# Replacements in a nanobody designed against a Veillonella phage protein

The target was a phage protein from Veillonella.

Target sequence: MKKIECNYFGQGQYIYFNISRLAQLEQAIGVKAMELITTVPGLTELLHAFSIGLAHEQRQTPNWYANRIDELLEEGVTFDELSTVVLKALIGSGLLGKKAYAMAFPDEAVESDNEEVKN

Starting nanobody, numbered sequentially along the chain: QVQLVESGGGLVQTGGSLRLSCAASGRTDRIHVMGWFRQAPGKEREFVSSIYWEFGLPFYANSVKGRFTISRDNAKNTVYLQMNSLKAEDTAVYYCAAMVGLRGNIAKPETYDYWGQGTQVTVSS

Folding the sequences together gives this model.
């Protein structure tokens, strides 16, 4: 899995999802994690994703994250920016497979994948 | 505001290929998803393909997987739809769409904020 830089809730933090965290997220939100990539996280899903994906940085509730996001919005951070971080972390878990991972993180991909997509 | 201009439609025989283009202009810095939808006479507008702008990650309707490829030219703010192995059921008006912000399901037309005028694709035997 890929750890995504996330400074919104503390300097030098990283958000990531391994299998255990993906399972916790799915149980908390009632939908499959793969569906968040196509449906884009709503507010509740975003809060749970931060709570779970940053659990190693701080053990805080979705509500704690809601209060921090209120402050961030006042400072000019957008929901789109926050959602993008969570989407990157979900894609970085590898749940969409090697092709999707390589497309999203090309600096880490082997160039040979170029031949698979054709057509 | 965002303006979308499609091109590349036309008449093609079954098994043929077409490449559609959609050039975006205006306030394009806020586009997060671009996609293609199509509407055949008497049918509802249906999802064909979308691409996340930042991730370059494409998604396809089941009916076009393996035949259609969506791509992006970053320098031209343009998305393309390469349509291969065309079938009669692909006949439709194809619409380019743009989602500003990450607001919902990329396969649903109601989540897209801007639309082009459409380009006709006709597949004949």
């Amino acid at each position: 899995m890929k750890k995504i830089e996330c400074n919104y809730f503390g300097q030098g933090q990283y958000i990531y999802f391994n299998i255990s965290r993906l399972a916790q997220l799915e149980q908390a939100i009632g939908v499959k994690a793969m569906e968040l990539i196509t449906t884009v996280p709503g507010l509740t899903e975003l809060l749970h994703a931060f709570s779970i994906g940053l659990a190693h940085e701080q053990r805080q509730t979705p509500n704690w994250y809601a209060n921090r996001i209120d402050e961030l919005l006042e400072e000019g951070v957008t929901f789109d920016e926050l959602s993008t971080v969570v989407l990157k972390a979900l894609i970085g878990s590898g749940l969409l497979g090697k092709k999707a991972y390589a497309m999203a993180f090309p600096d880490e991909a082997v160039e040979s994948d170029n031949e698979e997509v054709k057509n | 505001q965002v303006q979308l201009v499609e091109s590349g439609g036309g008449l093609v025989q079954t098994g043929g290929s077409l490449r559609l283009s959609c050039a975006a202009s205006g306030r394009t810095d806020r586009i997060h998803v671009m996609g293609w939808f199509r509407q055949a006479p008497g049918k509802e507008r249906e999802f064909v393909s979308s691409i996340y702008w930042e991730f370059g990650l494409p998604f396809y309707a089941n009916s076009v997987k393996g035949r259609f490829t969506i791509s992006r030219d970053n320098a031209k703010n343009t998305v393309y739809l390469q349509m291969n192995s065309l079938k009669a059921e692909d006949t439709a008006v194809y619409y380019c769409a743009a989602m500003v912000g990450l607001r919902g399901n990329i396969a649903k037309p109601e989540t897209y904020d801007y639309w082009g005028q459409g380009t006709q694709v006709t597949v004949s035997s």

All structures were generated by a model, and all effects on binding were predicted from them rather than measured.

## Variant 1: F55W

F55, in CDR2 of the nanobody, lay against the target's helical residues T84, L87, K88 and I91 and was replaced by tryptophan. Predicted binding was much stronger than for the starting design. W55 kept those contacts and also reached target A104, suggesting that the larger indole covered this mostly nonpolar patch more fully. This variant became the baseline, the design on which further replacements were made and judged.

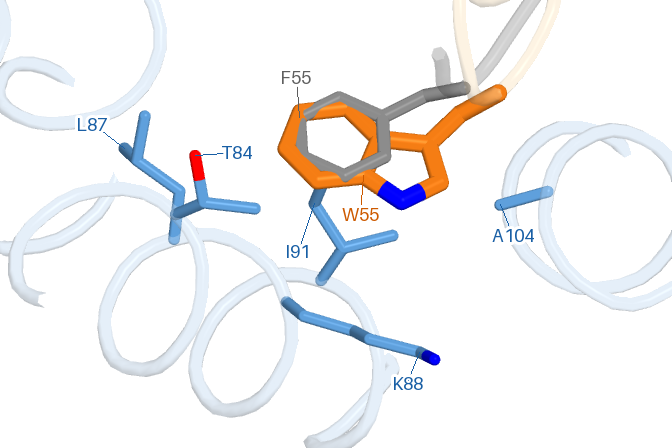
F55W beside target T84, L87, K88, I91 and A104, with the old side chain in gray, the new one in orange and target residues in blue. Dashes in these pictures mark polar contacts in a single prediction; the discussion ignores those that don't recur across predictions.

## Variant 2: G101H

Histidine replaced G101, a CDR3 residue that only grazed target D80. The modelled interface improved, and H101 joined the baseline. The histidine itself still hardly met D80, but nanobody H32 gained a hydrogen bond and packing with that aspartate, and nanobody L102 also packed against it. A backbone hydrogen bond between nanobody N105 and target T39 was lost. The benefit may have been indirect, with the loss of a flexible glycine settling the loops around D80.

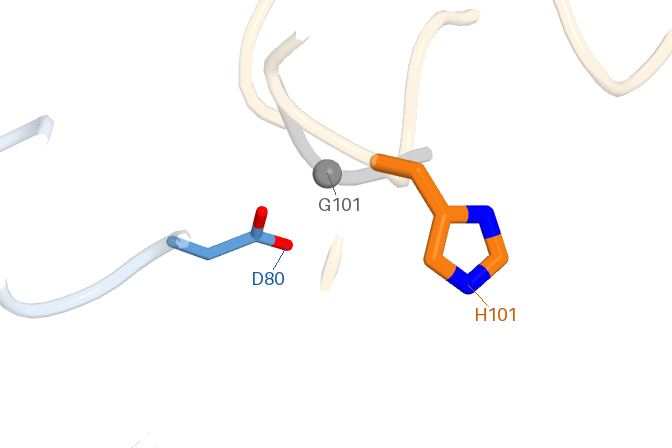
G101H shown with target D80.

## Variant 3: H32F and W55F

Phenylalanine replaced both H32 in CDR1, which packed against and hydrogen-bonded to target D80, and W55 in CDR2, which covered target T84, L87, K88, I91 and A104. Computed binding went down sharply, and the baseline was kept. F32 still touched D80 but could not hydrogen-bond to it, while F55 lost T84 and A104. Either loss could have mattered, and this variant did not separate them.

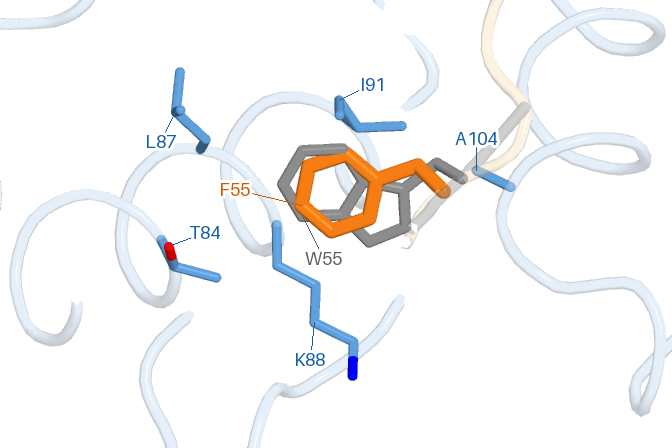
The W55F replacement of this pair, with target T84, L87, K88, I91 and A104.

## Variant 4: R30S and A107L

R30 in CDR1 became serine and A107 in CDR3 became leucine; neither original residue had a consistent contact with the target. The variant was superior by the score, and both replacements entered the baseline. S30 made no lasting contact either, whereas L107 packed against target T38. Added nonpolar contact with the threonine was a plausible explanation, although neither replacement was tested alone.

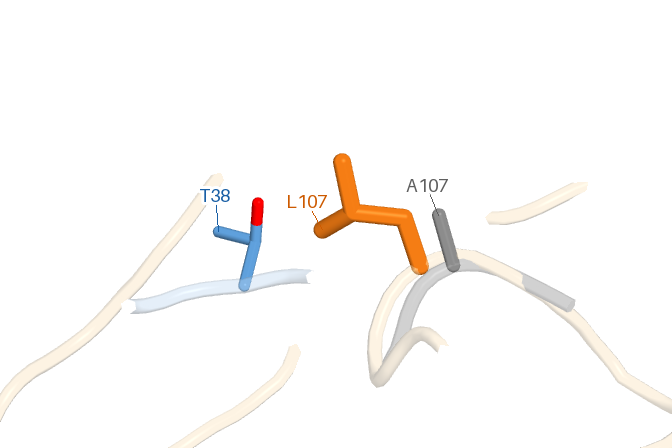
The A107L replacement of this pair, with target T38.

## Variant 5: W55F

Nanobody W55, resting on target T84, L87, K88, I91 and A104, was returned to phenylalanine with no other change. Predicted binding was weaker, so tryptophan stayed. The smaller ring kept the rest of the patch but fell short of A104, and nanobody L102 lost its contact with target S83. This mirrored variant 1 and supported the idea that the reach of the indole was useful.

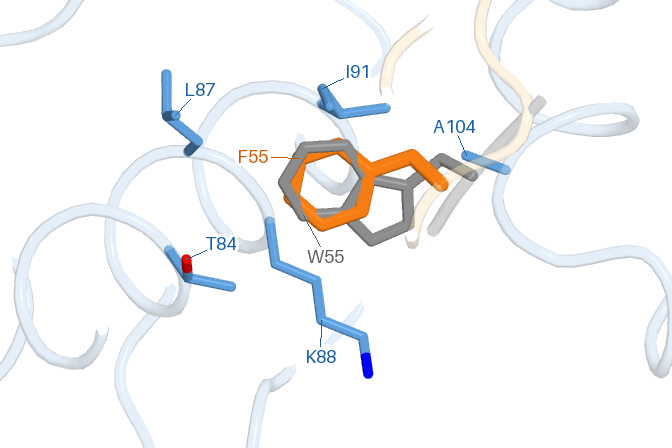
W55F among target T84, L87, K88, I91 and A104.

## Variant 6: L102I

L102 in CDR3 touched target V40, D80, S83 and L87, and its backbone hydrogen-bonded to D80. Its replacement by isoleucine was expected to hurt and was not kept. I102 retained the hydrogen bond and the packing with D80 and L87 but lost V40 and S83. Nanobody H32 also lost its hydrogen bond and packing with D80. Because the isomers are similarly hydrophobic, shape was the likely cause: isoleucine branches nearer the backbone and fills the space differently.

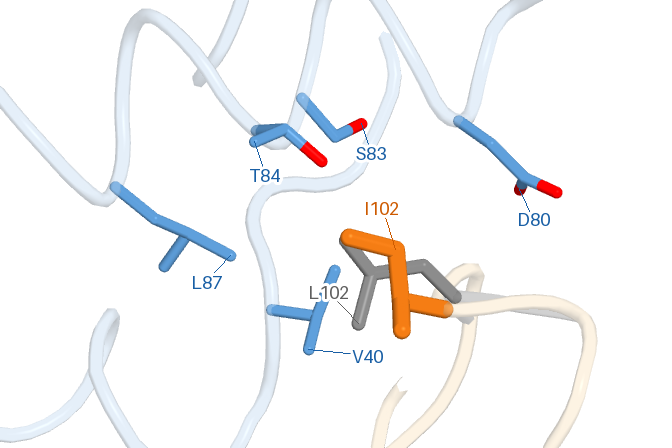
L102I with target V40, D80, S83, T84 and L87.

## Variant 7: S30R and W55F

Two nanobody positions were reverted: S30, which had no stable target contact, to arginine, and W55, on target T84, L87, K88, I91 and A104, to phenylalanine. The modelled interface deteriorated, and neither reversion was retained. R30 found no regular partner, and F55 lost T84 and A104. The decline resembled that of W55F alone, suggesting that position 30 contributed little.

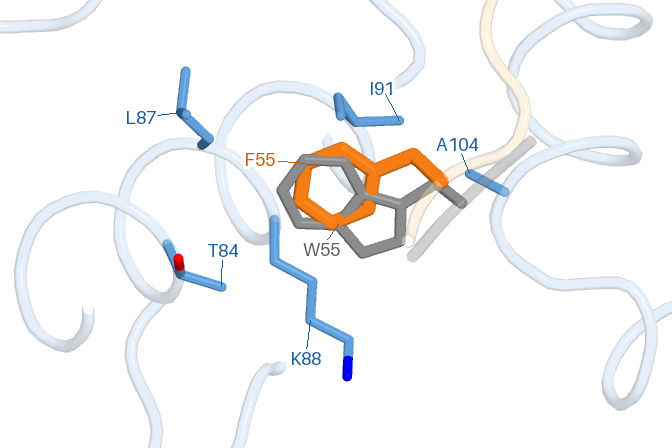
W55F from this pair of replacements, beside target T84, L87, K88, I91 and A104.

## Variant 8: W55Y

Tyrosine replaced nanobody W55 on the same patch of target T84, L87, K88, I91 and A104. The variant was far inferior by the score and was set aside. Y55 reached K88, I91 and A104 but not T84 or L87. In CDR3, L102 stopped packing against target D80, while G104 gained a backbone hydrogen bond with target V40. Reaching A104 was evidently not sufficient. The narrower ring probably could not span the patch, and its hydroxyl may have been poorly suited to nonpolar surroundings.

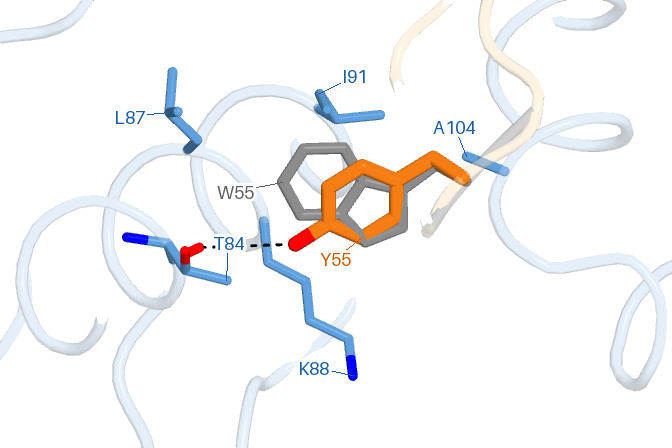
W55Y with target T84, L87, K88, I91 and A104.

## Variant 9: G104T

G104 in CDR3, which lightly brushed target T38, T39 and V40, was changed to threonine. Computed binding went down, and glycine was retained. T104 made only marginal contact with T39 and V40. Nanobody N105 gained a backbone hydrogen bond with target T39, but nanobody L102 lost target S83. A branched side chain may have shifted the loop without adding useful packing of its own.

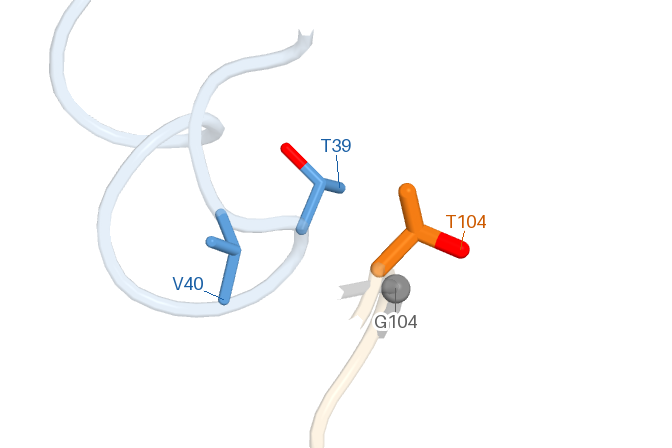
G104T next to target T39 and V40.

## Variant 10: F59Y

F59 in CDR2 lay against target I37 and T38 and was replaced by tyrosine. Predicted binding was essentially unchanged, and the baseline kept phenylalanine. Y59 touched T38 but no longer I37. The position appeared to tolerate a hydroxyl, and the lost contact carried no evident cost.

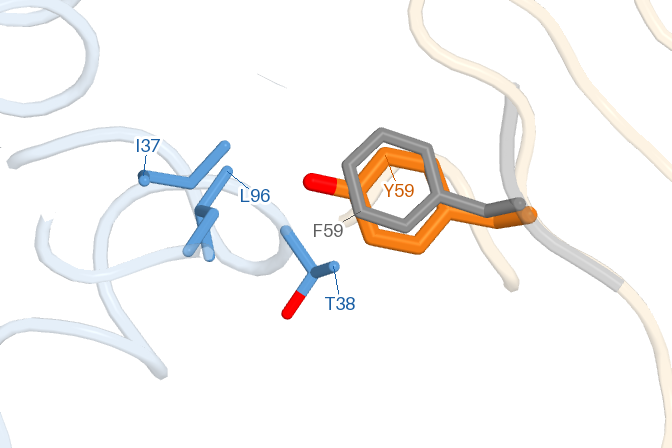
F59Y near target I37, T38 and L96.

## Variant 11: L57Y

Tyrosine took the place of L57, a CDR2 residue in contact with target I91 and A100. The modelled interface deteriorated greatly, and the replacement was dropped. The variant could not be placed reliably on the target, so its contacts were unknown. One possibility was that a long, rigid ring did not fit where leucine met the target's helices.

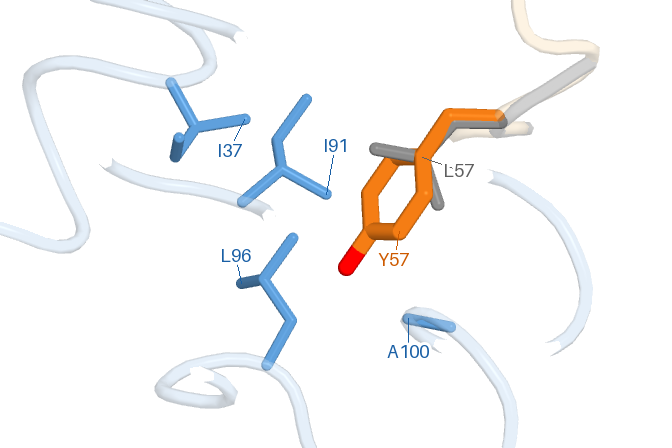
L57Y laid onto the baseline pose, with target I37, I91, L96 and A100.

## Variant 12: Y52R and L57H

In CDR2, Y52 became arginine and L57 became histidine. Y52 had hydrogen-bonded to the backbone of target I37 and packed against I37 and L87, while L57 had touched target I91 and A100. Predicted binding was much weaker, and the baseline stood. No dependable binding arrangement emerged. Placing charged or polar groups against hydrophobic side chains was probably unfavorable, but the effect could not be assigned to either replacement.

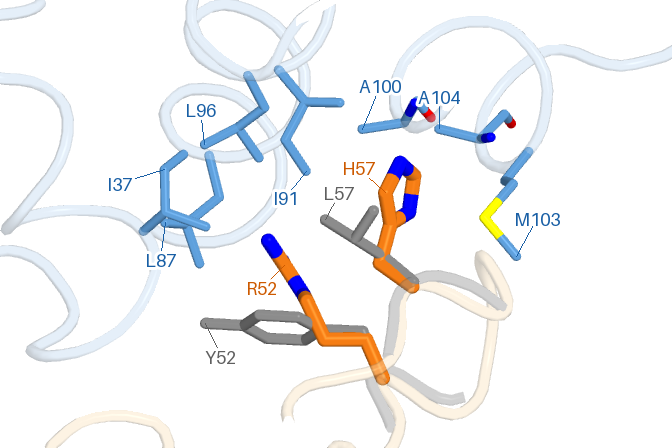
Y52R and L57H laid onto the baseline pose, with target residues including I37, L87, I91 and A100.

## Variant 13: P58L

P58 in CDR2, which rested against target M103, was replaced by leucine. The change was expected to hurt considerably and was not carried forward. L58 still touched M103, while nanobody Y52 lost its contact with target L87. The contacts alone hardly explained so large an effect. Proline restricts the backbone and may have helped hold the neighboring CDR2 residues in position.

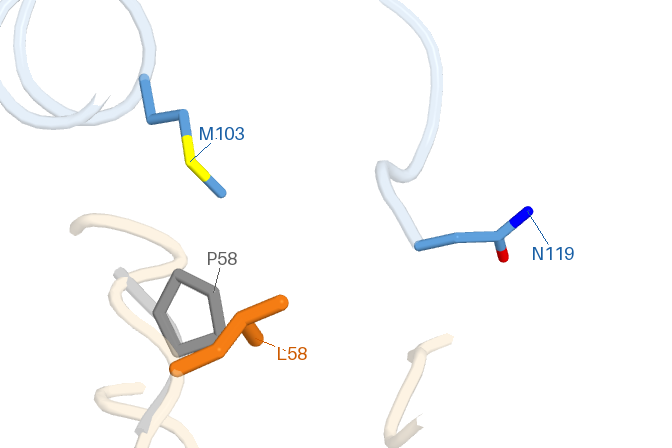
P58L with target M103 and N119.

## Variant 14: W55N

Asparagine replaced nanobody W55, whose indole lay across target T84, L87, K88, I91 and A104. Computed binding went down steeply, leaving the baseline as it was. The modelled complex was too uncertain for contacts to be assigned. A small polar amide presumably could not substitute for a broad ring, consistent with the preference for tryptophan over phenylalanine and tyrosine.

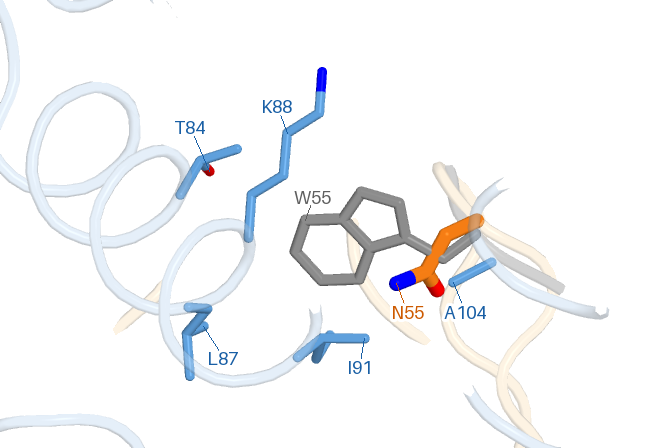
W55N superimposed on the baseline pose, with target T84, L87, K88, I91 and A104.

## Variant 15: G104F

Nanobody G104, in faint contact with target T38, T39 and V40, was changed to phenylalanine. This variant was far inferior by the score and was discarded. Its position on the target could not be predicted with confidence. Together with G104T, the result suggested that this part of CDR3 had little room for a side chain or needed the backbone freedom of glycine.

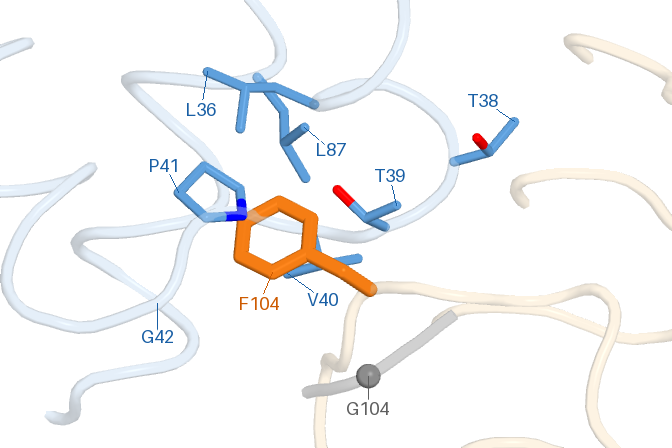
G104F superimposed on the baseline pose, with target residues including T38, T39, V40 and P41.

## Variant 16: Y52M

Methionine replaced nanobody Y52, which packed against target I37 and L87 and hydrogen-bonded to the I37 backbone. The modelled interface deteriorated markedly, so tyrosine remained. M52 kept only the packing with I37. Hydrophobic character alone seemed inadequate here, since methionine supplied neither the flat ring nor the hydrogen-bonding hydroxyl.

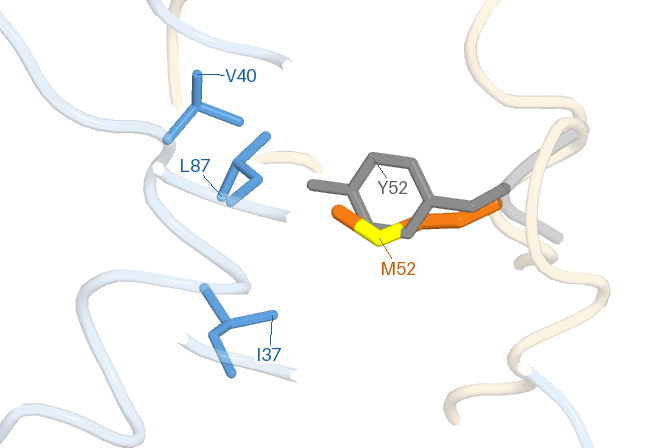
Y52M beside target I37, V40 and L87.

## Variant 17: N105K

N105 in CDR3, which touched target T39, was replaced by lysine. Predicted binding was weaker, and asparagine was kept. K105 still touched T39, and nanobody G104 gained a backbone hydrogen bond with target V40, so the contacts did not explain the decline. The added charge or flexibility may have carried a cost.

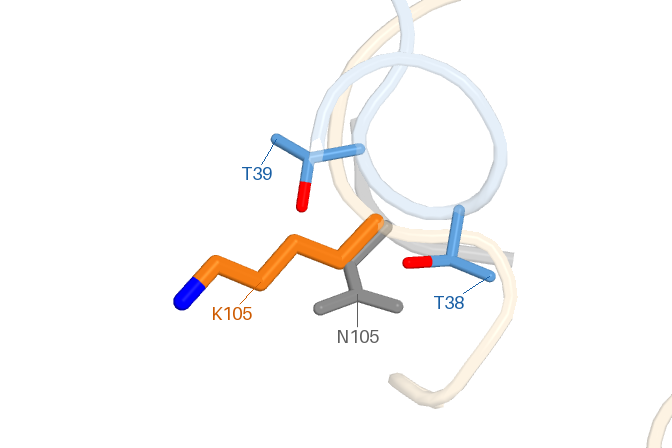
N105K near target T38 and T39.

## The design carrying R30S, F55W, G101H and A107L

The best design overall was variant 4. Its interface was modelled with confidence, and its predicted binding was much stronger than that of the starting nanobody.

Final sequence: QVQLVESGGGLVQTGGSLRLSCAASGRTDSIHVMGWFRQAPGKEREFVSSIYWEWGLPFYANSVKGRFTISRDNAKNTVYLQMNSLKAEDTAVYYCAAMVHLRGNILKPETYDYWGQGTQVTVSS

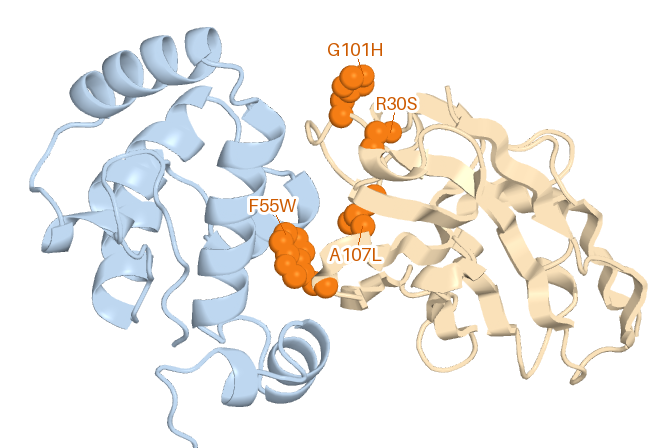
The whole final complex, with the target in pale blue, the nanobody in pale orange and the side chains that differ from the start as orange spheres.

The predictions favored a closely fitted, largely hydrophobic CDR2. Tryptophan was the best residue tried at position 55, where it spanned target T84, L87, K88, I91 and A104. Position 52 favored tyrosine, combining packing against target I37 and L87 with a hydrogen bond to the I37 backbone. Leucine suited position 57 against target I91 and A100, proline suited position 58 beside target M103, and position 59 accepted phenylalanine or tyrosine.

In the other loops, the predictions favored engaging target D80 through the hydrogen bonds of nanobody H32 and the L102 backbone, with leucine's shape at 102 and histidine rather than glycine at 101. Along target T38 to V40, the preferred CDR3 had glycine at 104, asparagine at 105 and a backbone hydrogen bond from I106 to T38. It also carried leucine at 107, tested only together with serine at 30.

The predictions argued against smaller or more polar residues at nanobody position 55, methionine at 52, tyrosine at 57, leucine at 58, isoleucine at 102, added bulk at 104 and lysine at 105. Extra backbone hydrogen bonds to target T39 or V40 appeared only in variants with weaker predicted binding, so preserving the fitted packing appeared more valuable than adding those bonds.